# Designing a minibinder for the UPF0122 protein CVV04_02905

The target was the UPF0122 protein CVV04_02905 from Firmicutes bacterium HGW-Firmicutes-9, or possibly one domain of it. Its binding site was largely helical, with many nonpolar side chains among polar ones.

Target sequence: MDRLVELGQLMDWYGAFLTERQRSLVRQYAYEDCSLGEIAEREGISRQAVRDAILTAETELKNMESKLNLIETNEKLRVLIEQLDNTQLNEAQKDLLRQIRELVSEEEDGV

The starting binder had 65 residues and two helices: QEKISKADKDAPLKKFERKIEEIKKLLEELINLANNEGDASEKFKHLLKKFIEIIKKLLEKLENL

Backbone model:
Amino acid sequence: MDRLVELGQLMDWYGAFLTERQRSLVRQYAYEDCSLGEIAEREGISRQAVRDAILTAETELKNMESKLNLIETNEKLRVLIEQLDNTQLNEAQKDLLRQIRELVSEEEDGV
Amino acid sequence: QEKISKADKDAPLKKFERKIEEIKKLLEELINLANNEGDASEKFKHLLKKFIEIIKKLLEKLENL
């Protein structure tokens, strides 16, 4: 998997745990495809300072996943929902499972 | 770079924890329906119990920070 794609996924789940400055730098780098040089020019800091800040943010994001495994756990829950959908369900059971699927699939303010 | 307070870090976790607790409630309701209806498959019940165990484990992680 591309490092930028992985960083974007981590940002989707754990971006709320970064400072606003860290989020801005990671967004420019991972979502907006800006080079480190372009970010440095915009922010008025050195290219090395941008690189160091993004690496620090990435390390914190990876540390959160190692502790919580939200990305991994969400994948397991999606698989279980598919397996439950493949069983015989009455209408009341289908409705509850639909509500569960909606909650598992929701992405709200980070996490 | 700026420092984040503990309260700022805790707010997203609390919101996610409430969402996970809501999922747990719905799963418990689903198990109750399956038990009361008498002909729910053993596979269905097994998958629900597995789901609930994953949810309980996740809630424990969130409570421990």

All structures and binding changes described here were calculated, and none was observed in an experiment. Each design was made from, and compared with, the best one so far, called the incumbent. Replacements always refer to the binder.

## The turn and the neighboring helices

The first design replaced a loop residue that had no lasting contact with the target, D39N. Predicted binding was essentially unchanged. N39 also stayed clear of the target, so the charge here appeared to matter little.

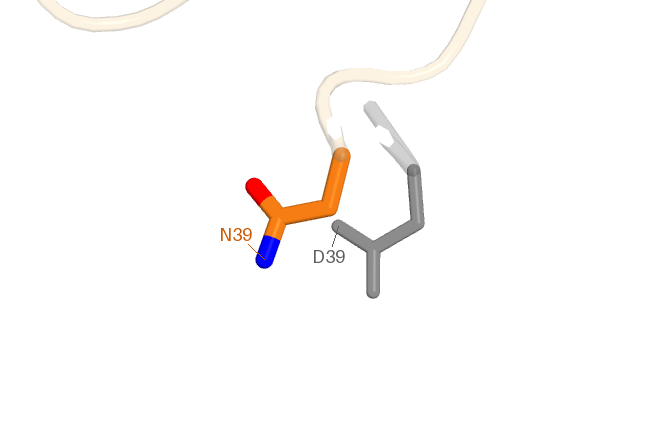
D39N, with no target residue near enough to draw; close-ups show the old side chain in gray, the new in orange and target residues in blue. The close-ups each come from a single predicted structure, whose polar contacts are dashed; the text follows the consensus of the predictions, so the two can differ.

The second design combined K3S, E37R and L48K. K3 had grazed target T19, E37 had hydrogen-bonded to target N90 and Q93, and L48 had rested against target L84. The calculation strongly disfavored the combination and found no reliable binding arrangement. Burying a charge at position 48 was one plausible cause.

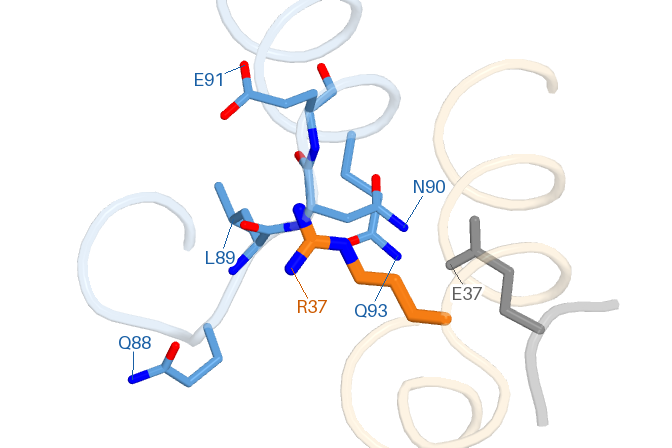
E37R, with the variant laid onto the earlier design's pose, near target Q88, L89, N90, E91 and Q93.

E37L and L48Q came next, together with E22V at a residue touching target L103. This was a far poorer predicted binder, again without a dependable complex. Both designs had made position 48 polar, but both had also removed E37, so the effects could not be separated.

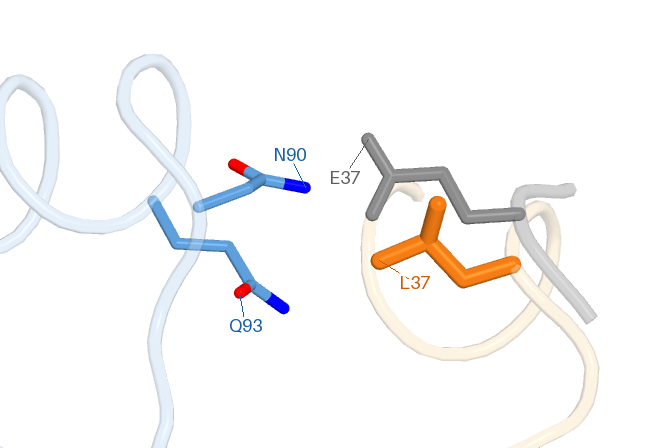
E37L beside target N90 and Q93.

K50S shortened a second-helix lysine that lay against target L80. The calculation showed no real preference. Serine only brushed L80, suggesting that this contact contributed little.

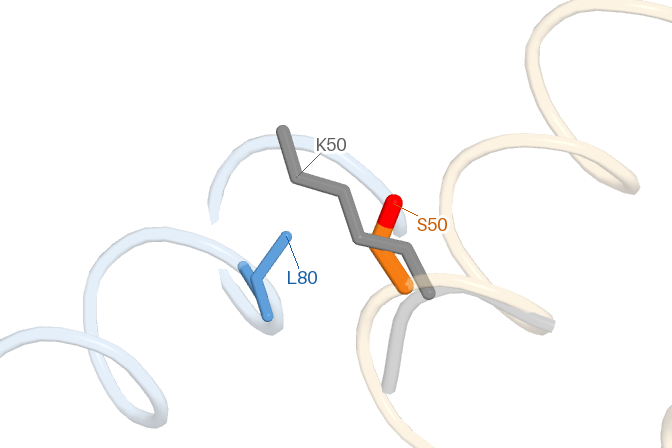
K50S beside target L80.

The fifth design carried E2K, E22Q and F44W. E2 had touched target T19, E22 target L103, and F44 target L84, T87, L89 and Q93. It was expected to bind much more weakly, and could not be placed with confidence. Tryptophan may have been too bulky, although the other replacements could have contributed.

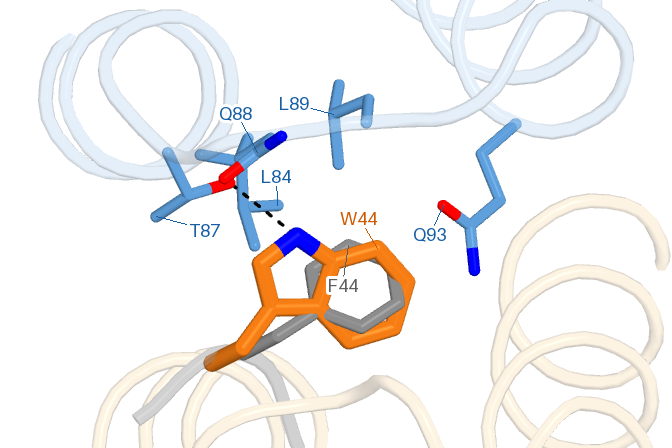
F44W among target L84, T87, Q88, L89 and Q93.

## The first helix and the edges of the site

K9E reversed the charge of a first-helix residue lying against target F17. The calculation favored it, and it became the incumbent. E9 made no persistent contact, binder K61 reached target L68, and some contacts near the binder's N-terminus disappeared. These shifts did not clearly explain the gain.

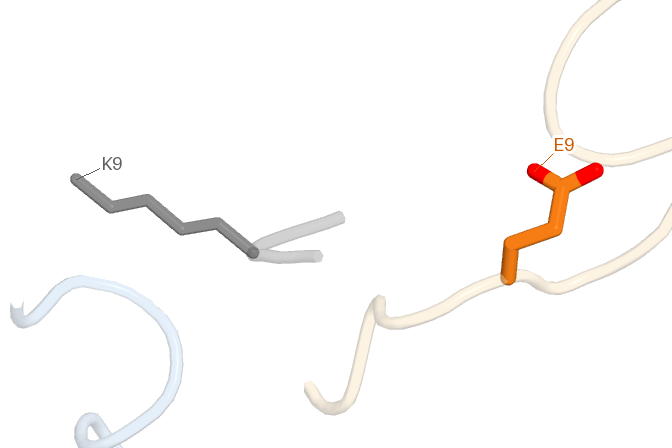
K9E, with the old binder laid onto the new pose and no target residue near enough to draw.

The seventh design introduced K19R, K43M and F44M. K19 had hydrogen-bonded to the backbone of target L103 and E106 and formed a salt bridge with target E108. K43 had touched target T87, and F44 the patch around it. Predicted binding hardly moved, and the incumbent stayed. R19 paired with target E106 instead, M43 skimmed T87, and M44 kept the phenylalanine's contacts except L84. Arginine probably preserved the attraction to the target's acidic tail.

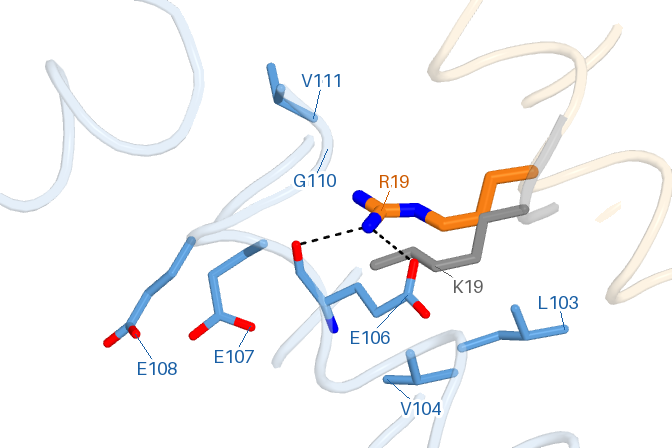
K19R near target L103, E106, E107 and E108.

K43E then reversed the charge next to target T87. The design was expected to bind about as well as the incumbent. Glutamate still lay against T87, so this contact seemed indifferent to the sign of the charge.

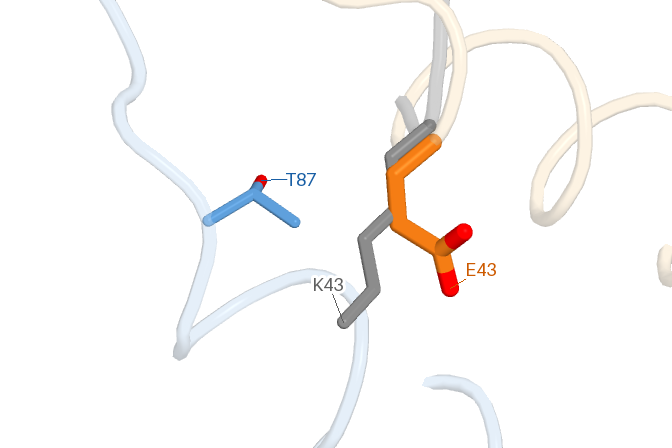
K43E beside target T87.

L33A and A34I altered adjacent first-helix residues, of which L33 had covered target A92 and A34 had just reached target Q93. The pair was heavily disfavored by the calculation, leaving no trustworthy complex. Lost leucine packing, crowding by the branched isoleucine, or both could have been responsible.

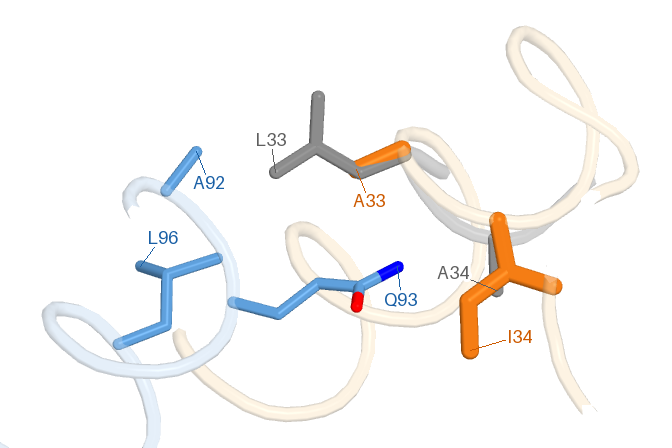
L33A and A34I near target A92, Q93 and L96.

## The aromatic patch and the central leucines

F16W enlarged a ring that had contacted target W13 and E108. The result was a poorer predicted binder. W16 touched target W13 and L70, while binder K19 lost its packing against target E106. The larger ring may have disturbed its neighbors' fit.

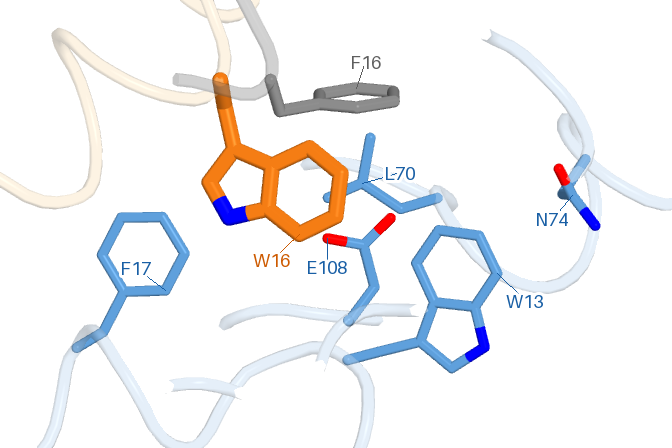
F16W among target W13, F17, L70, N74 and E108.

The eleventh design paired I20Y with K57Q, at positions that had lacked stable target contacts. Expected to be a stronger binder, it became the incumbent, now carrying E9, Y20 and Q57. Y20 reached target L70, and binder I4 and E9 settled against target F17, whereas Q57 made no lasting contact. Tyrosine's longer reach was a plausible explanation, but neither replacement was tested alone.

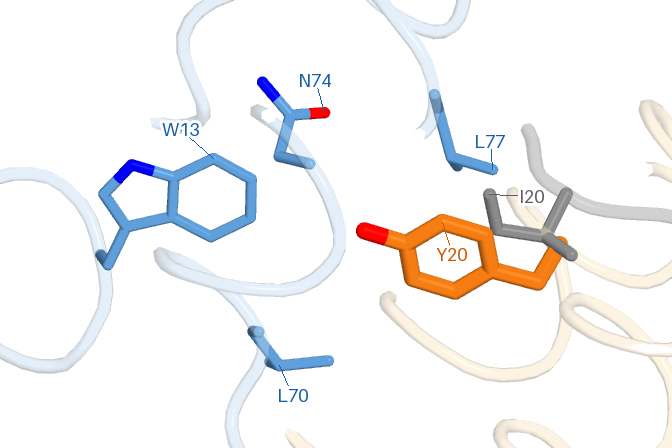
I20Y near target W13, L70, N74 and L77.

E9P and L27F followed. E9 had lain against target F17, close to the like charge of target E60, and L27 against target I100. This design was a much poorer predicted binder. P9 scarcely reached F17, F27 still touched I100, and binder Y20 shifted from target L70 toward N74 and L77. Proline, which lacks a backbone amide hydrogen, may have disturbed the helix, or the new ring may have crowded the interface.

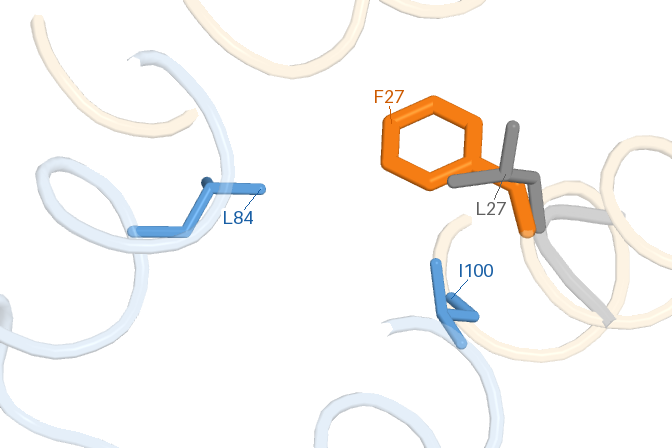
L27F beside target L84 and I100.

The thirteenth design combined P12I, L33T and I54S. P12 had contacted target A16 and F17, L33 target A92 and Q93, and I54 target L77. The calculation disfavored it. I12 kept the proline's partners, T33 hydrogen-bonded to Q93 but left A92, and S54 lost hold of L77. The new hydrogen bond probably could not offset the lost nonpolar packing.

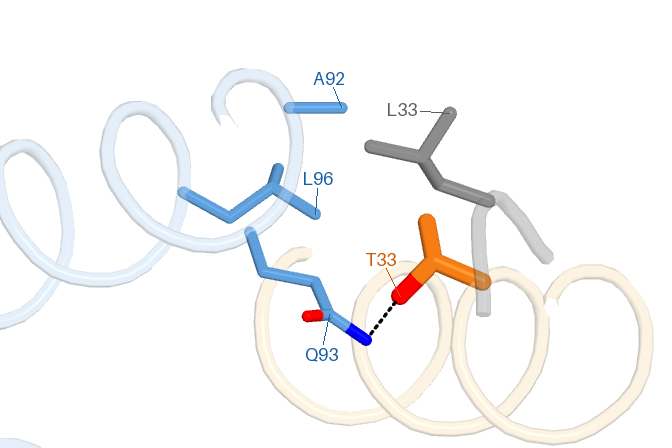
L33T near target A92, Q93 and L96.

## Along the second helix

K15A, L47V and L58I were tried together. K15 had grazed target E108, L47 had rested on target Q83 and L84, and L58 on target L70. Predicted binding stayed level, so the incumbent remained. A15 lost contact, while V47 and I58 kept their partners and added target L80 and T73, respectively. Similar aliphatic side chains seemed able to do the same work.

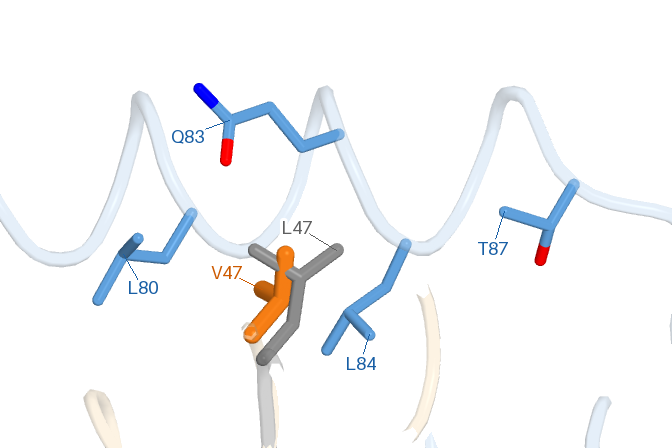
L47V beside target L80, Q83, L84 and T87.

The fifteenth design introduced E9R, F44A and K61R. E9 had sat by target F17 and E60, F44 had spanned target L84, T87, L89 and Q93, and K61 had lightly touched target K67, L68 and N69. A better predicted binder resulted, and it took over as incumbent, retaining Y20 and Q57.

R9 lay against F17 without the like-charge pairing, and A44 touched only T87. R61 packed against L68 and hydrogen-bonded to its backbone and to target T73. Those bonds may have helped, but no replacement was isolated. Nor did charge alone explain position 9, where glutamate had earlier been favored over lysine.

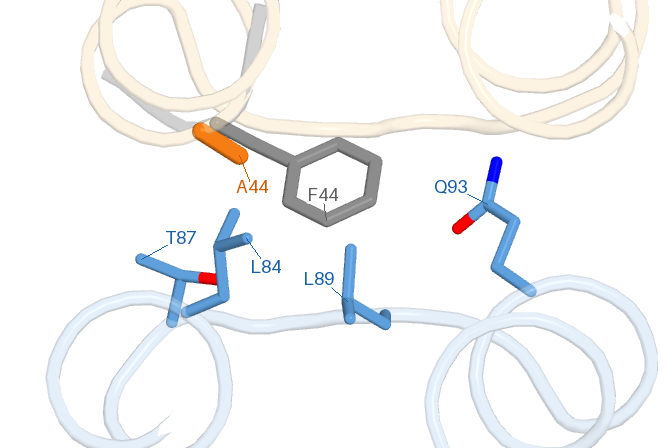
F44A near target L84, T87, L89 and Q93.

## Contacts along both helices

R9K, L30K and A40K each placed a lysine. R9 had touched target F17, L30 target Q93, L96 and L97, and A40 had skirted target Q88, L89 and Q93. Far weaker binding was expected, and no convincing complex emerged. A charge among the leucines facing position 30 was a likely cause.

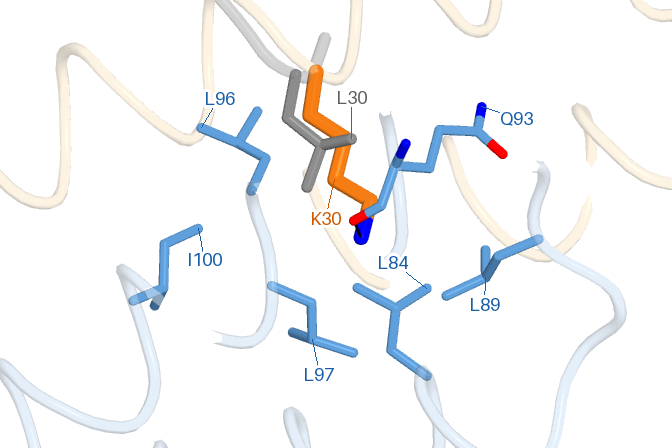
L30K among target L84, L89, Q93, L96, L97 and I100.

The next design carried F16P, Y20N and L65F. F16 had packed against target W13, F17 and L70, Y20 now only brushed the surface around target L70, and L65 had met target K67 and L68. The calculation strongly disfavored it and could not settle on a binding arrangement. Removing both aromatic side chains and placing proline within the helix probably contributed.

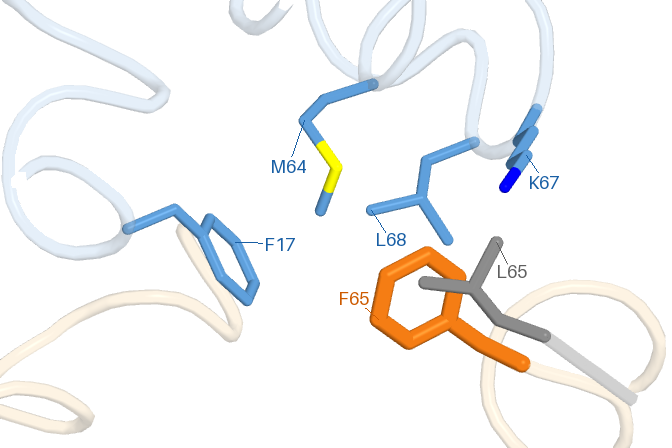
L65F near target F17, M64, K67 and L68.

E2S, F16D and I54R changed residues that had, respectively, grazed target T19, covered target W13, F17 and L70, and touched target L77. This was a far poorer predicted binder. S2 made no regular contact, D16 lay near target E108, and R54, although still against L77, approached target K76. Lost aromatic packing and like-charge repulsion offered a reasonable explanation.

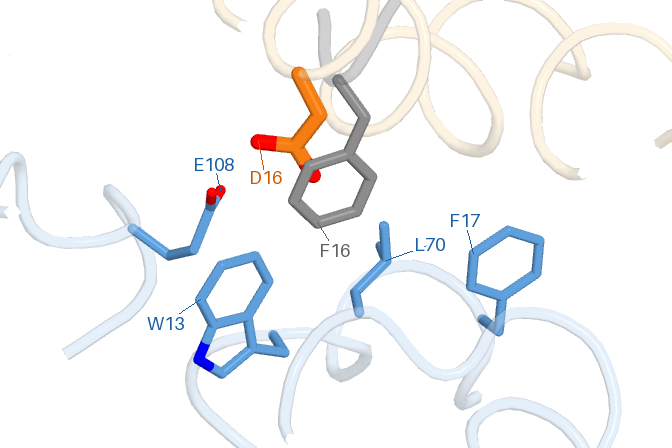
F16D near target W13, F17, L70 and E108.

## What the target wants from a binder

The fifteenth design was the best overall, differing from the start by K9R, I20Y, F44A, K57Q and K61R. It was a far better predicted binder than the starting design, with a confidently modelled interface.

Final sequence: QEKISKADRDAPLKKFERKYEEIKKLLEELINLANNEGDASEKAKHLLKKFIEIIKQLLERLENL

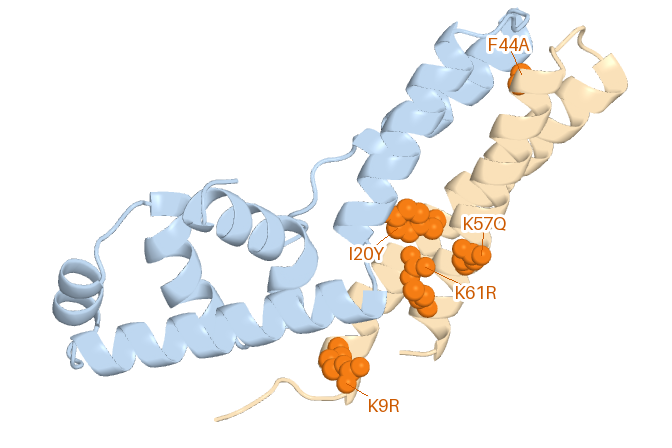
The final complex, with the target in pale blue, the binder in pale orange and side chains that differ from the start as orange spheres.

The predictions favored a long nonpolar face. Binder L26, L27, L30 and L33 covered the target helix from A92 to I100. Binder L47, L48, F51, I54 and I55 covered target L77 to L84, although F51 and several others were never varied. At position 16, facing target W13, F17 and L70, phenylalanine was preferred to tryptophan.

Around this face, the favored designs had a basic residue at 19 near the target's acidic tail, tyrosine at 20, and arginine at 61 to hydrogen-bond with target L68 and T73. The last two were supported only in combinations. Positions 39, 43 and 50 tolerated polar alternatives, and position 44 needed no aromatic ring.

The predictions argued against charged or polar residues at 16, 30, 48 and 54, shrinking L33, adding bulk at 27, 34 or 44, and introducing proline into the first helix. Each of these warnings came from combined replacements, so the individual causes remained inferences.